Designing a nanobody against a phage tail assembly protein

A glutamate on one strand of the target, a phage tail assembly protein from the FCB group, sits where the first two binding loops of the starting nanobody meet.

Target sequence: MEYTLIKPVTKSNGEEIKTVEIRESFTGRDVRTVCNSKGEGDAQVKLVVCATGFSDTFVDNMDARDVNAISKMVKPFFSVGEN

Starting nanobody: QVQLVESGGGLVQPGGSLRLSCAASGSDGRYLYMGWYRQAPGKQRELVAHITRSGRTDYADSVKGRFTISRDNAKNTVYLQMNSLKPEDTAVYYCNESLRYPDDDDGYDDEGYSSWGQGTQVTVSS

Predicted complex (target, then binder):
């Protein structure tokens, strides 16, 4: 699925990313990545890392509203048996 | 297991065209990005083009306007149409399927996140 960023992200070559691809299927490796995080904030960042394939540093520099929106979109895919 | 098989390489004159194909099998739909990389002798592998799962494309500056990446979801195949070929395009071309954004410089080990083909040689020479 696609998500349009509130604030575009600038690549190292100066080009802007305005729309990001979001994963809809995750694995136990992704669960481990999120669950081994260093607290709730890092867990939210790790959800976006898993969802987009961006690095931690890349996600750290994204607009907080975009990080929150993406993490909310993908969090249900990690909640087996709750929905 | 994902297996990527490239085809369509060969010898071509400057100004000529080639169309590379990459057939993917065993994909479980985890990937976000498919793309083509190339490596010339004595150089590092570089991104040529990528296409997202939703169909968005991006190109290296050196190939913009000359190369076109596309896909056929029914055949699970990605193509690279290479036009106006130059001697500088001579390289082994590799197909890639990945969960990692292309050309990210964070130094992540992408084992288990990425699959690579064996490569196909493209040679542009008189």
């Amino acid at each position: 699925m696609e998500y349009t960023l509130i604030k575009p992200v600038t690549k190292s070559n100066g080009e802007e990313i305005k729309t990001v691809e979001i994963r809809e299927s995750f694995t136990g490796r992704d669960v481990r990545t999120v669950c081994n995080s260093k607290g709730e904030g890092d867990a939210q960042v790790k959800l976006v890392v898993c969802a987009t394939g961006f690095s931690d540093t890349f996600v750290d520099n994204m607009d907080a509203r975009d990080v929150n929106a993406i993490s909310k979109m993908v969090k249900p895919f990690f909640s087996v048996g709750e929905n | 297991q994902v297996q990527l098989v490239e085809s369509g390489g060969g010898l071509v004159q400057p100004g000529g065209s080639l169309r590379l194909s990459c057939a993917a099998s065993g994909s479980d739909g985890r990937y976000l990005y498919m793309g083509w990389y190339r490596q010339a002798p004595g150089k590092q592998r570089e991104l040529v083009a990528h296409i997202t799962r939703s169909g968005r494309t991006d190109y290296a500056d050196s190939v913009k306007g000359r190369f076109t990446i596309s896909r056929d979801n029914a055949k699970n195949t990605v193509y690279l149409q290479m036009n106006s070929l130059k001697p500088e395009d001579t390289a082994v071309y590799y197909c890639n399927e990945s969960l990692r954004y292309p050309d990210d410089d964070d130094g992540y080990d992408d084992e288990g996140y990425s699959s690579w083909g064996q490569g196909t040689q493209v040679t542009v020479s008189s």

All structures and binding outcomes here are computed, and none is measured. Numbering runs sequentially along each chain, not by an antibody scheme, and residues belong to the binder unless marked as the target's.

That glutamate is target E21. At the start, L32 of CDR1 rests against it, while T52 and S54 of CDR2 hydrogen-bond to it. Y33 bonds to the backbone of target T52. In CDR3, L99 lies against target R23, Y101 nestles among target K11, I17 and F54, and D104 bonds to target S55. Each mutant is made from the current lead, the best design so far, and compared with it.

1. What follows from L to T at position 32 in CDR1, with D to E at position 103 and D to P at position 105 in CDR3? The predicted effect is strongly positive, and this mutant becomes the current lead. L32 touches target E21, R23 and T52, whereas the smaller T32 keeps only the glutamate. Unlike D103, the longer E103 forms a salt bridge with target K11. P105 has no steady partner but may stiffen the loop, and Y101 and D104 both gain contact with target F58. The three edits share the credit.

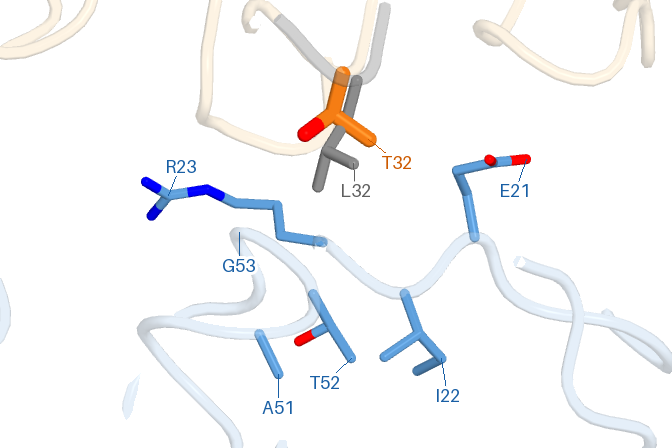
L to T at position 32, with the old side chain gray, the new one orange, and target residues including E21, R23 and T52 blue. Dashes in these pictures mark polar contacts in a single prediction; the description keeps to bonds found in a majority of the models.

2. How does the design take R to D at position 56 in CDR2 and Y to H at position 108 in CDR3? It scores below the current lead. Position 56 only grazes target T19 either way, and neither residue at 108 has a lasting contact. Elsewhere, T52 loses its bond to target E21, and E103 trades its salt bridge with target K11 for bonds to target S55. An extra acid may sit poorly near the target's glutamates.

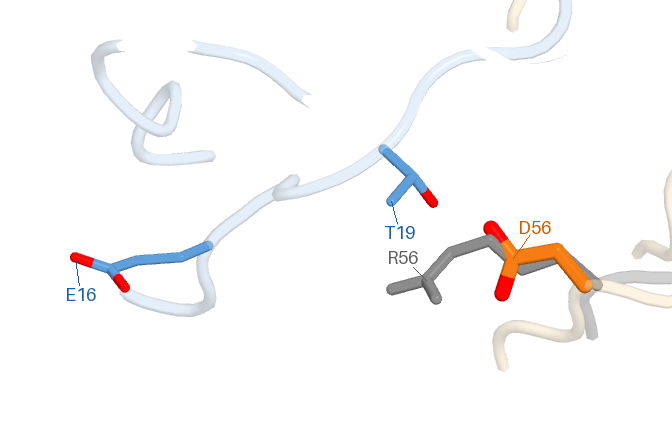
R to D at position 56, beside target E16 and T19.

3. What about R to G at position 30 in CDR1, with R to K at position 100 and Y to F at position 108 in CDR3? The predicted effect is about neutral, so the current lead stays. G30 gives up a faint touch on target T27, and K100 skims target G53 as the arginine does. F108 settles against target V49, C50 and G53, while Y113 leaves target R29. New contacts need not add up to a better design.

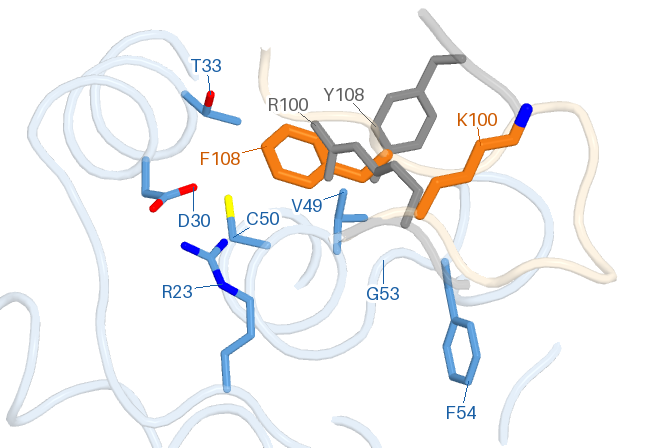
Y to F at position 108 and R to K at position 100, near target V49, C50 and G53, with the old binder laid onto the new pose.

4. What comes of Y to Q at position 33 in CDR1 and Y to E at position 101 in CDR3? The calculation strongly disfavors the pair and finds no reliable placement for the binder. In the current lead, Y33 bonds to the backbone of target T52, and Y101 lies against target I17, F54 and F58. A carboxylate probably suits that greasy patch badly, though either edit could be responsible.

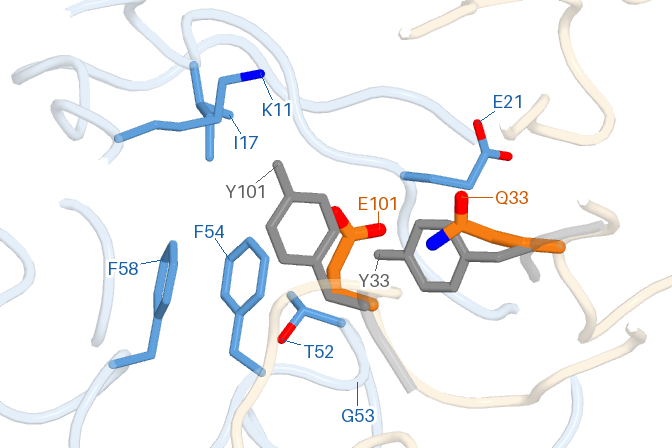
Y to E at position 101 and Y to Q at position 33, laid onto the earlier pose near target I17, T52, F54 and F58.

5. Where does the design land with R to S at position 56, plus L to P at position 99 and G to D at position 112 in CDR3? The predicted effect is negative. S56 gains a hydrogen bond to target E2, although S54 stops resting against that residue. P99 still meets target R23, and position 112 remains at the fringe of target R29. These small shifts do not explain the decline.

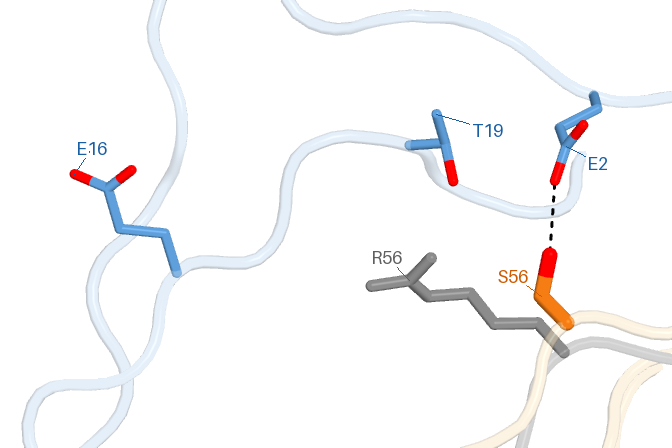
R to S at position 56, with target E2, E16 and T19.

6. What happens with Y to W at position 33 and R to H at position 100? This mutant scores far below the current lead, and its binding arrangement is uncertain. R100 has little contact to lose, whereas Y33 supplies a hydrogen bond to the backbone of target T52. Tryptophan is bulkier and lacks the hydroxyl, which makes it the likelier cause, but it is not tested alone.

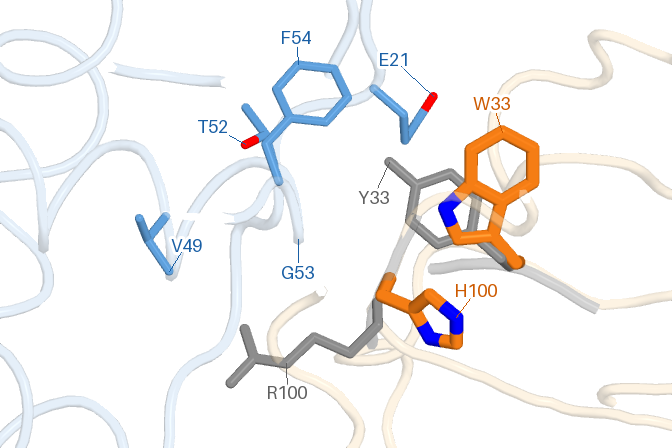
Y to W at position 33 and R to H at position 100, near target E21, T52 and G53.

7. How do R to M at position 56 and, in CDR3, E to Y at position 103 and D to H at position 104 fare? Their predicted effect is strongly negative, and the binder docks differently. Position 103 gives up its salt bridge with target K11 and lies against target R23 and G53. H104 retains none of the aspartate's contacts with target S55 and F58. The acidic pair may help set the loop's position.

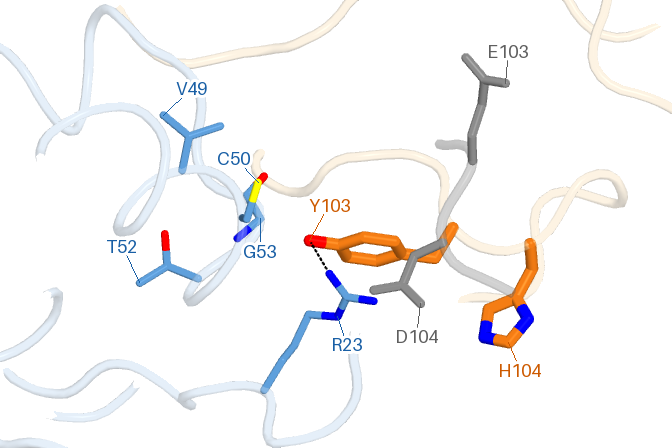
E to Y at position 103 and D to H at position 104, near target R23 and G53, with the old binder laid onto the new pose.

8. What does Y to V at position 108 do alone? The mutant scores about level with the current lead and is not kept. Neither side chain holds a steady contact with the target, so the aromatic ring appears dispensable in this setting.

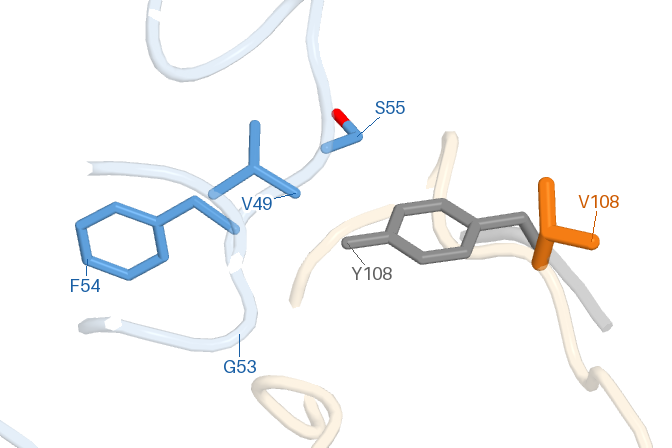
Y to V at position 108, with target V49, G53, F54 and S55.

9. What is the effect of T to W at position 32 with Y to L at position 101? The combination is heavily disfavored by the calculation, and no dependable complex emerges. Tryptophan may crowd the spot where T32 meets target E21. Leucine stays hydrophobic but cannot offer a flat ring to target F54 and F58. Either could account for the result.

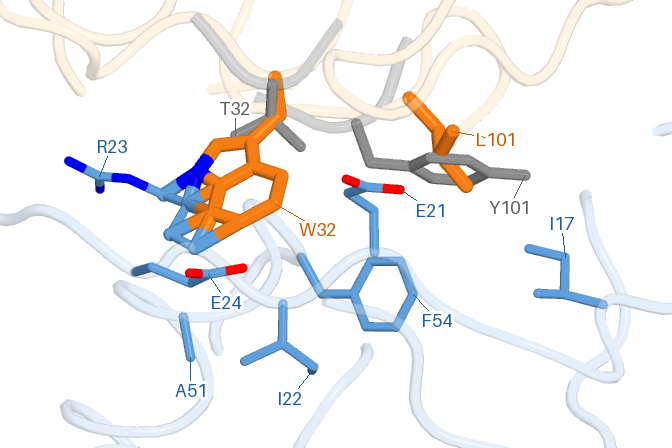
Y to L at position 101 and T to W at position 32, near target I17, E21, R23 and F54.

10. What about R to K at position 53 and S to D at position 54 in CDR2, with Y to F at position 101? The mutant scores far below the current lead and cannot be placed with confidence. R53 only brushes target E21, but S54 hydrogen-bonds to it and touches target E2, so an aspartate there would probably be repelled. The loss of the Y101 hydroxyl cannot be judged separately.

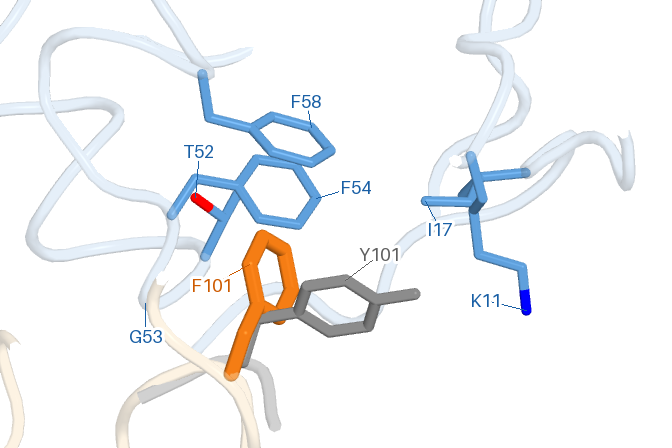
Y to F at position 101, laid onto the earlier pose among target K11, I17, F54 and F58.

11. How does D to W at position 104 fare by itself? The predicted effect is negative and large. D104 bonds to both the side chain and the backbone of target S55 and rests on target F58, while W104 merely skims target G53. The binder shifts, losing the contact of Y101 with target F58 and the salt bridge of E103 with target K11. This isolated edit suggests that a small hydrogen-bond acceptor here helps seat its neighbors too.

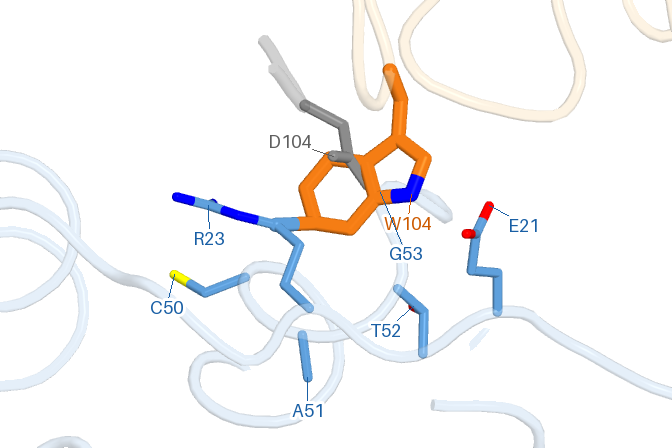
D to W at position 104, near target R23, T52 and G53, with the old binder laid onto the new pose.

12. What results from R to S at position 30, T to D at position 32 and L to T at position 99? The calculation strongly disfavors them. S30 loses a marginal contact with target T27, D32 leaves target E21 for a salt bridge with target R23, and T99 still touches that arginine. The contacts do not explain so large a drop, though threonine does offer less nonpolar surface than leucine.

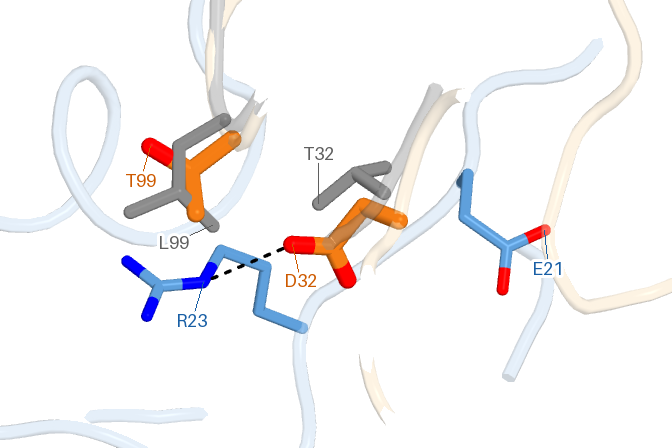
L to T at position 99 and T to D at position 32, with target E21 and R23.

13. What does R to S at position 100 do alone? The predicted effect is roughly nil, and the current lead stands. Both residues only graze target G53, which suggests that neither the length nor the charge of the arginine matters much here.

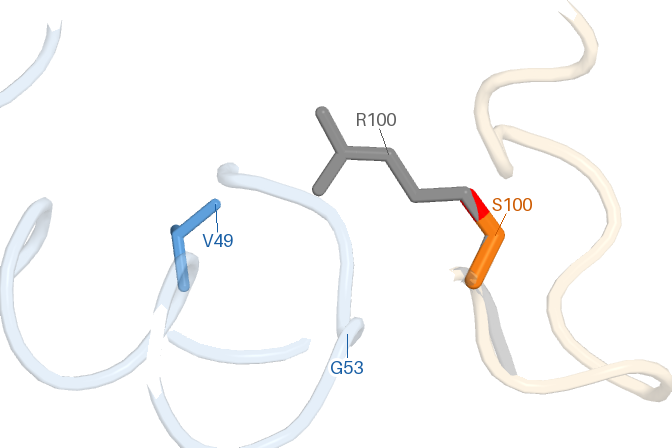
R to S at position 100, beside target V49 and G53.

14. What follows from R to H at position 30, T to Y at position 52 in CDR2 and R to L at position 100? The mutant scores far below the current lead, with no trustworthy binding geometry. R30 and R100 lie at the margins of the interface, but T52 sits against target E21 and hydrogen-bonds to it. A tyrosine plausibly cannot fit there and keep that bond.

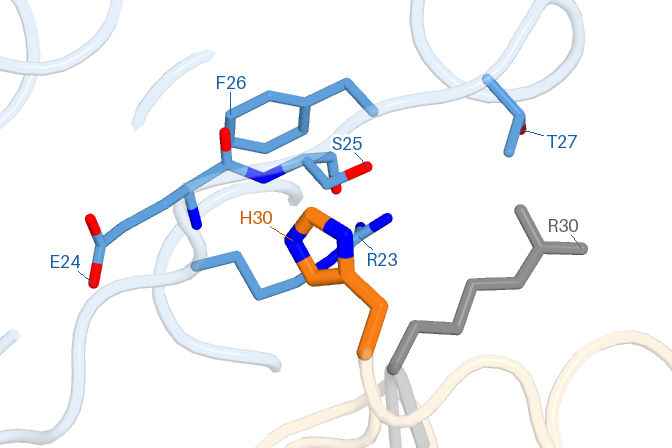
R to H at position 30, laid onto the earlier pose near target R23, S25 and T27.

15. And R to H at position 30 and R to L at position 100, now with D to S at position 106 in CDR3? These are neither favored nor disfavored by the calculation, and are not kept. H30 drifts from target T27, L100 still brushes target G53, and S106 loses the aspartate's contact with target T57. E103 again swaps its salt bridge for bonds to target S55. Since the shared edits are tolerated here, the tyrosine at 52 is the probable cause of the previous mutant's fall.

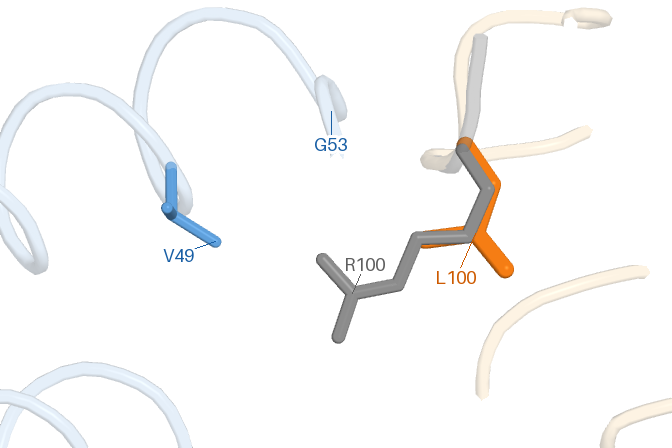
R to L at position 100, beside target V49 and G53.

16. What comes of M to R at position 34 in CDR1? The mutant scores above the current lead and replaces it. Neither residue makes steady contact with the target, so the benefit is presumably indirect. R53 now rests on target E21, D61 meets target N13, and Y108 bonds to target D30, while Y113 leaves target R29. The arginine may adjust how the loops sit, but the contacts do not show how.

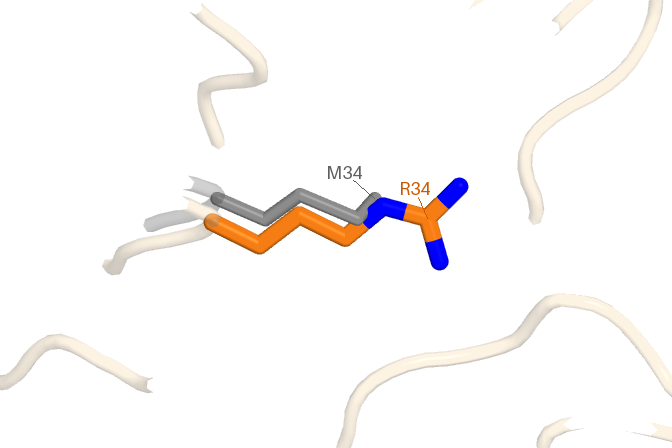
M to R at position 34, with no target residue close enough to be drawn.

17. How does CDR2 take T to E at position 52, S to H at position 54 and R to S at position 56? The predicted effect is strongly negative, and the binder's placement becomes unreliable. In the current lead, T52 and S54 bond to target E21, while R56 forms a salt bridge with target E2 and bonds to target T19. Adding an acid and a bulky ring while removing a positive charge probably spoils the match with this acidic surface.

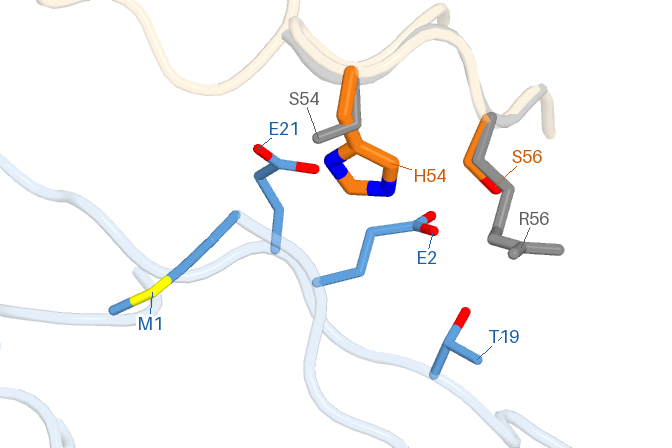
S to H at position 54 and R to S at position 56, laid onto the earlier pose near target E2, T19 and E21.

18. What happens with R to S at position 56, L to D at position 99 and G to Y at position 107 in CDR3? The mutant is heavily disfavored by the calculation. S56 hydrogen-bonds to target E2 in place of the salt bridge, and D99 gains a salt bridge with target R23. Y107 loses the glycine's light contact with target G53, F54 and S55, and Y108 lets go of target D30 and T33. As in mutant 12, pairing a charge with target R23 does not rescue the combination.

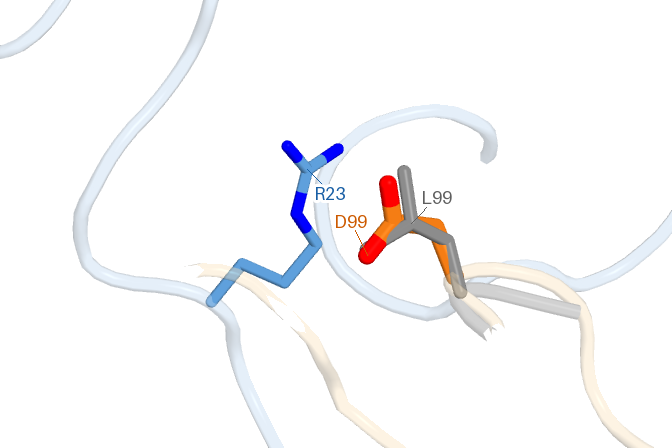
L to D at position 99, with target R23.

19. What is the effect of R to G at position 30 with D to P at position 110 in CDR3? The calculation favors this mutant, which becomes the current lead. G30 sheds faint contacts with target S25 and T27. P110 forfeits a salt bridge with target R29 but stays against it, and that arginine gains a bond to the E111 backbone and contact with Y113. Y113 also bonds to target T27. Proline may shape the loop for these contacts, although neither edit is tested alone.

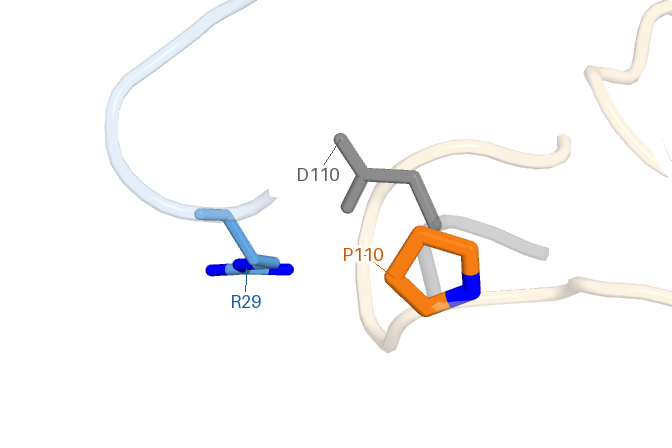
D to P at position 110, with target R29.

Mutant 19 is the best design overall. It scores far above the start, has a confidently predicted interface, and carries T32, E103 and P105 from mutant 1, R34 from mutant 16, and its own G30 and P110.

Final nanobody: QVQLVESGGGLVQPGGSLRLSCAASGSDGGYTYRGWYRQAPGKQRELVAHITRSGRTDYADSVKGRFTISRDNAKNTVYLQMNSLKPEDTAVYYCNESLRYPEDPDGYDPEGYSSWGQGTQVTVSS

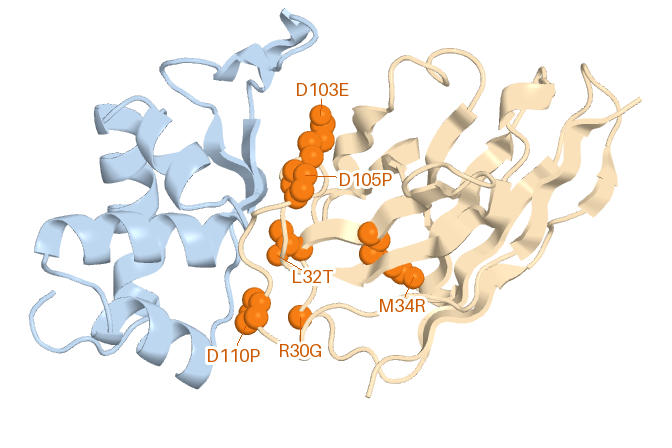
The whole final complex, with the target pale blue, the binder pale orange, and side chains that differ from the start as orange spheres.

What does this target want from a binder? Around target E21, the predictions favor small hydroxyl-bearing residues, T52 and S54, with T32 alongside and R56 reaching target E2. They favor keeping Y33 for its bond to the backbone of target T52, and Y101 against target I17, F54 and F58, although all these positions are only ever edited in combination. The most direct evidence is for keeping the small, acidic D104 at target S55. Nearby, E103 pairs with target K11, though that salt bridge appears replaceable, and the nonpolar L99 lies along target R23.

The predictions also favor R34, which has no steady target contact, and designs with prolines at 105 and 110. Positions 30, 100 and 108 tolerate several side chains. The disfavored designs include those with bulky rings at 32, 52, 54 or 104, added acids in CDR2, or replacements for Y33 or Y101. Designs with an acid at 32 or 99 are disfavored too, even though it forms a salt bridge with target R23.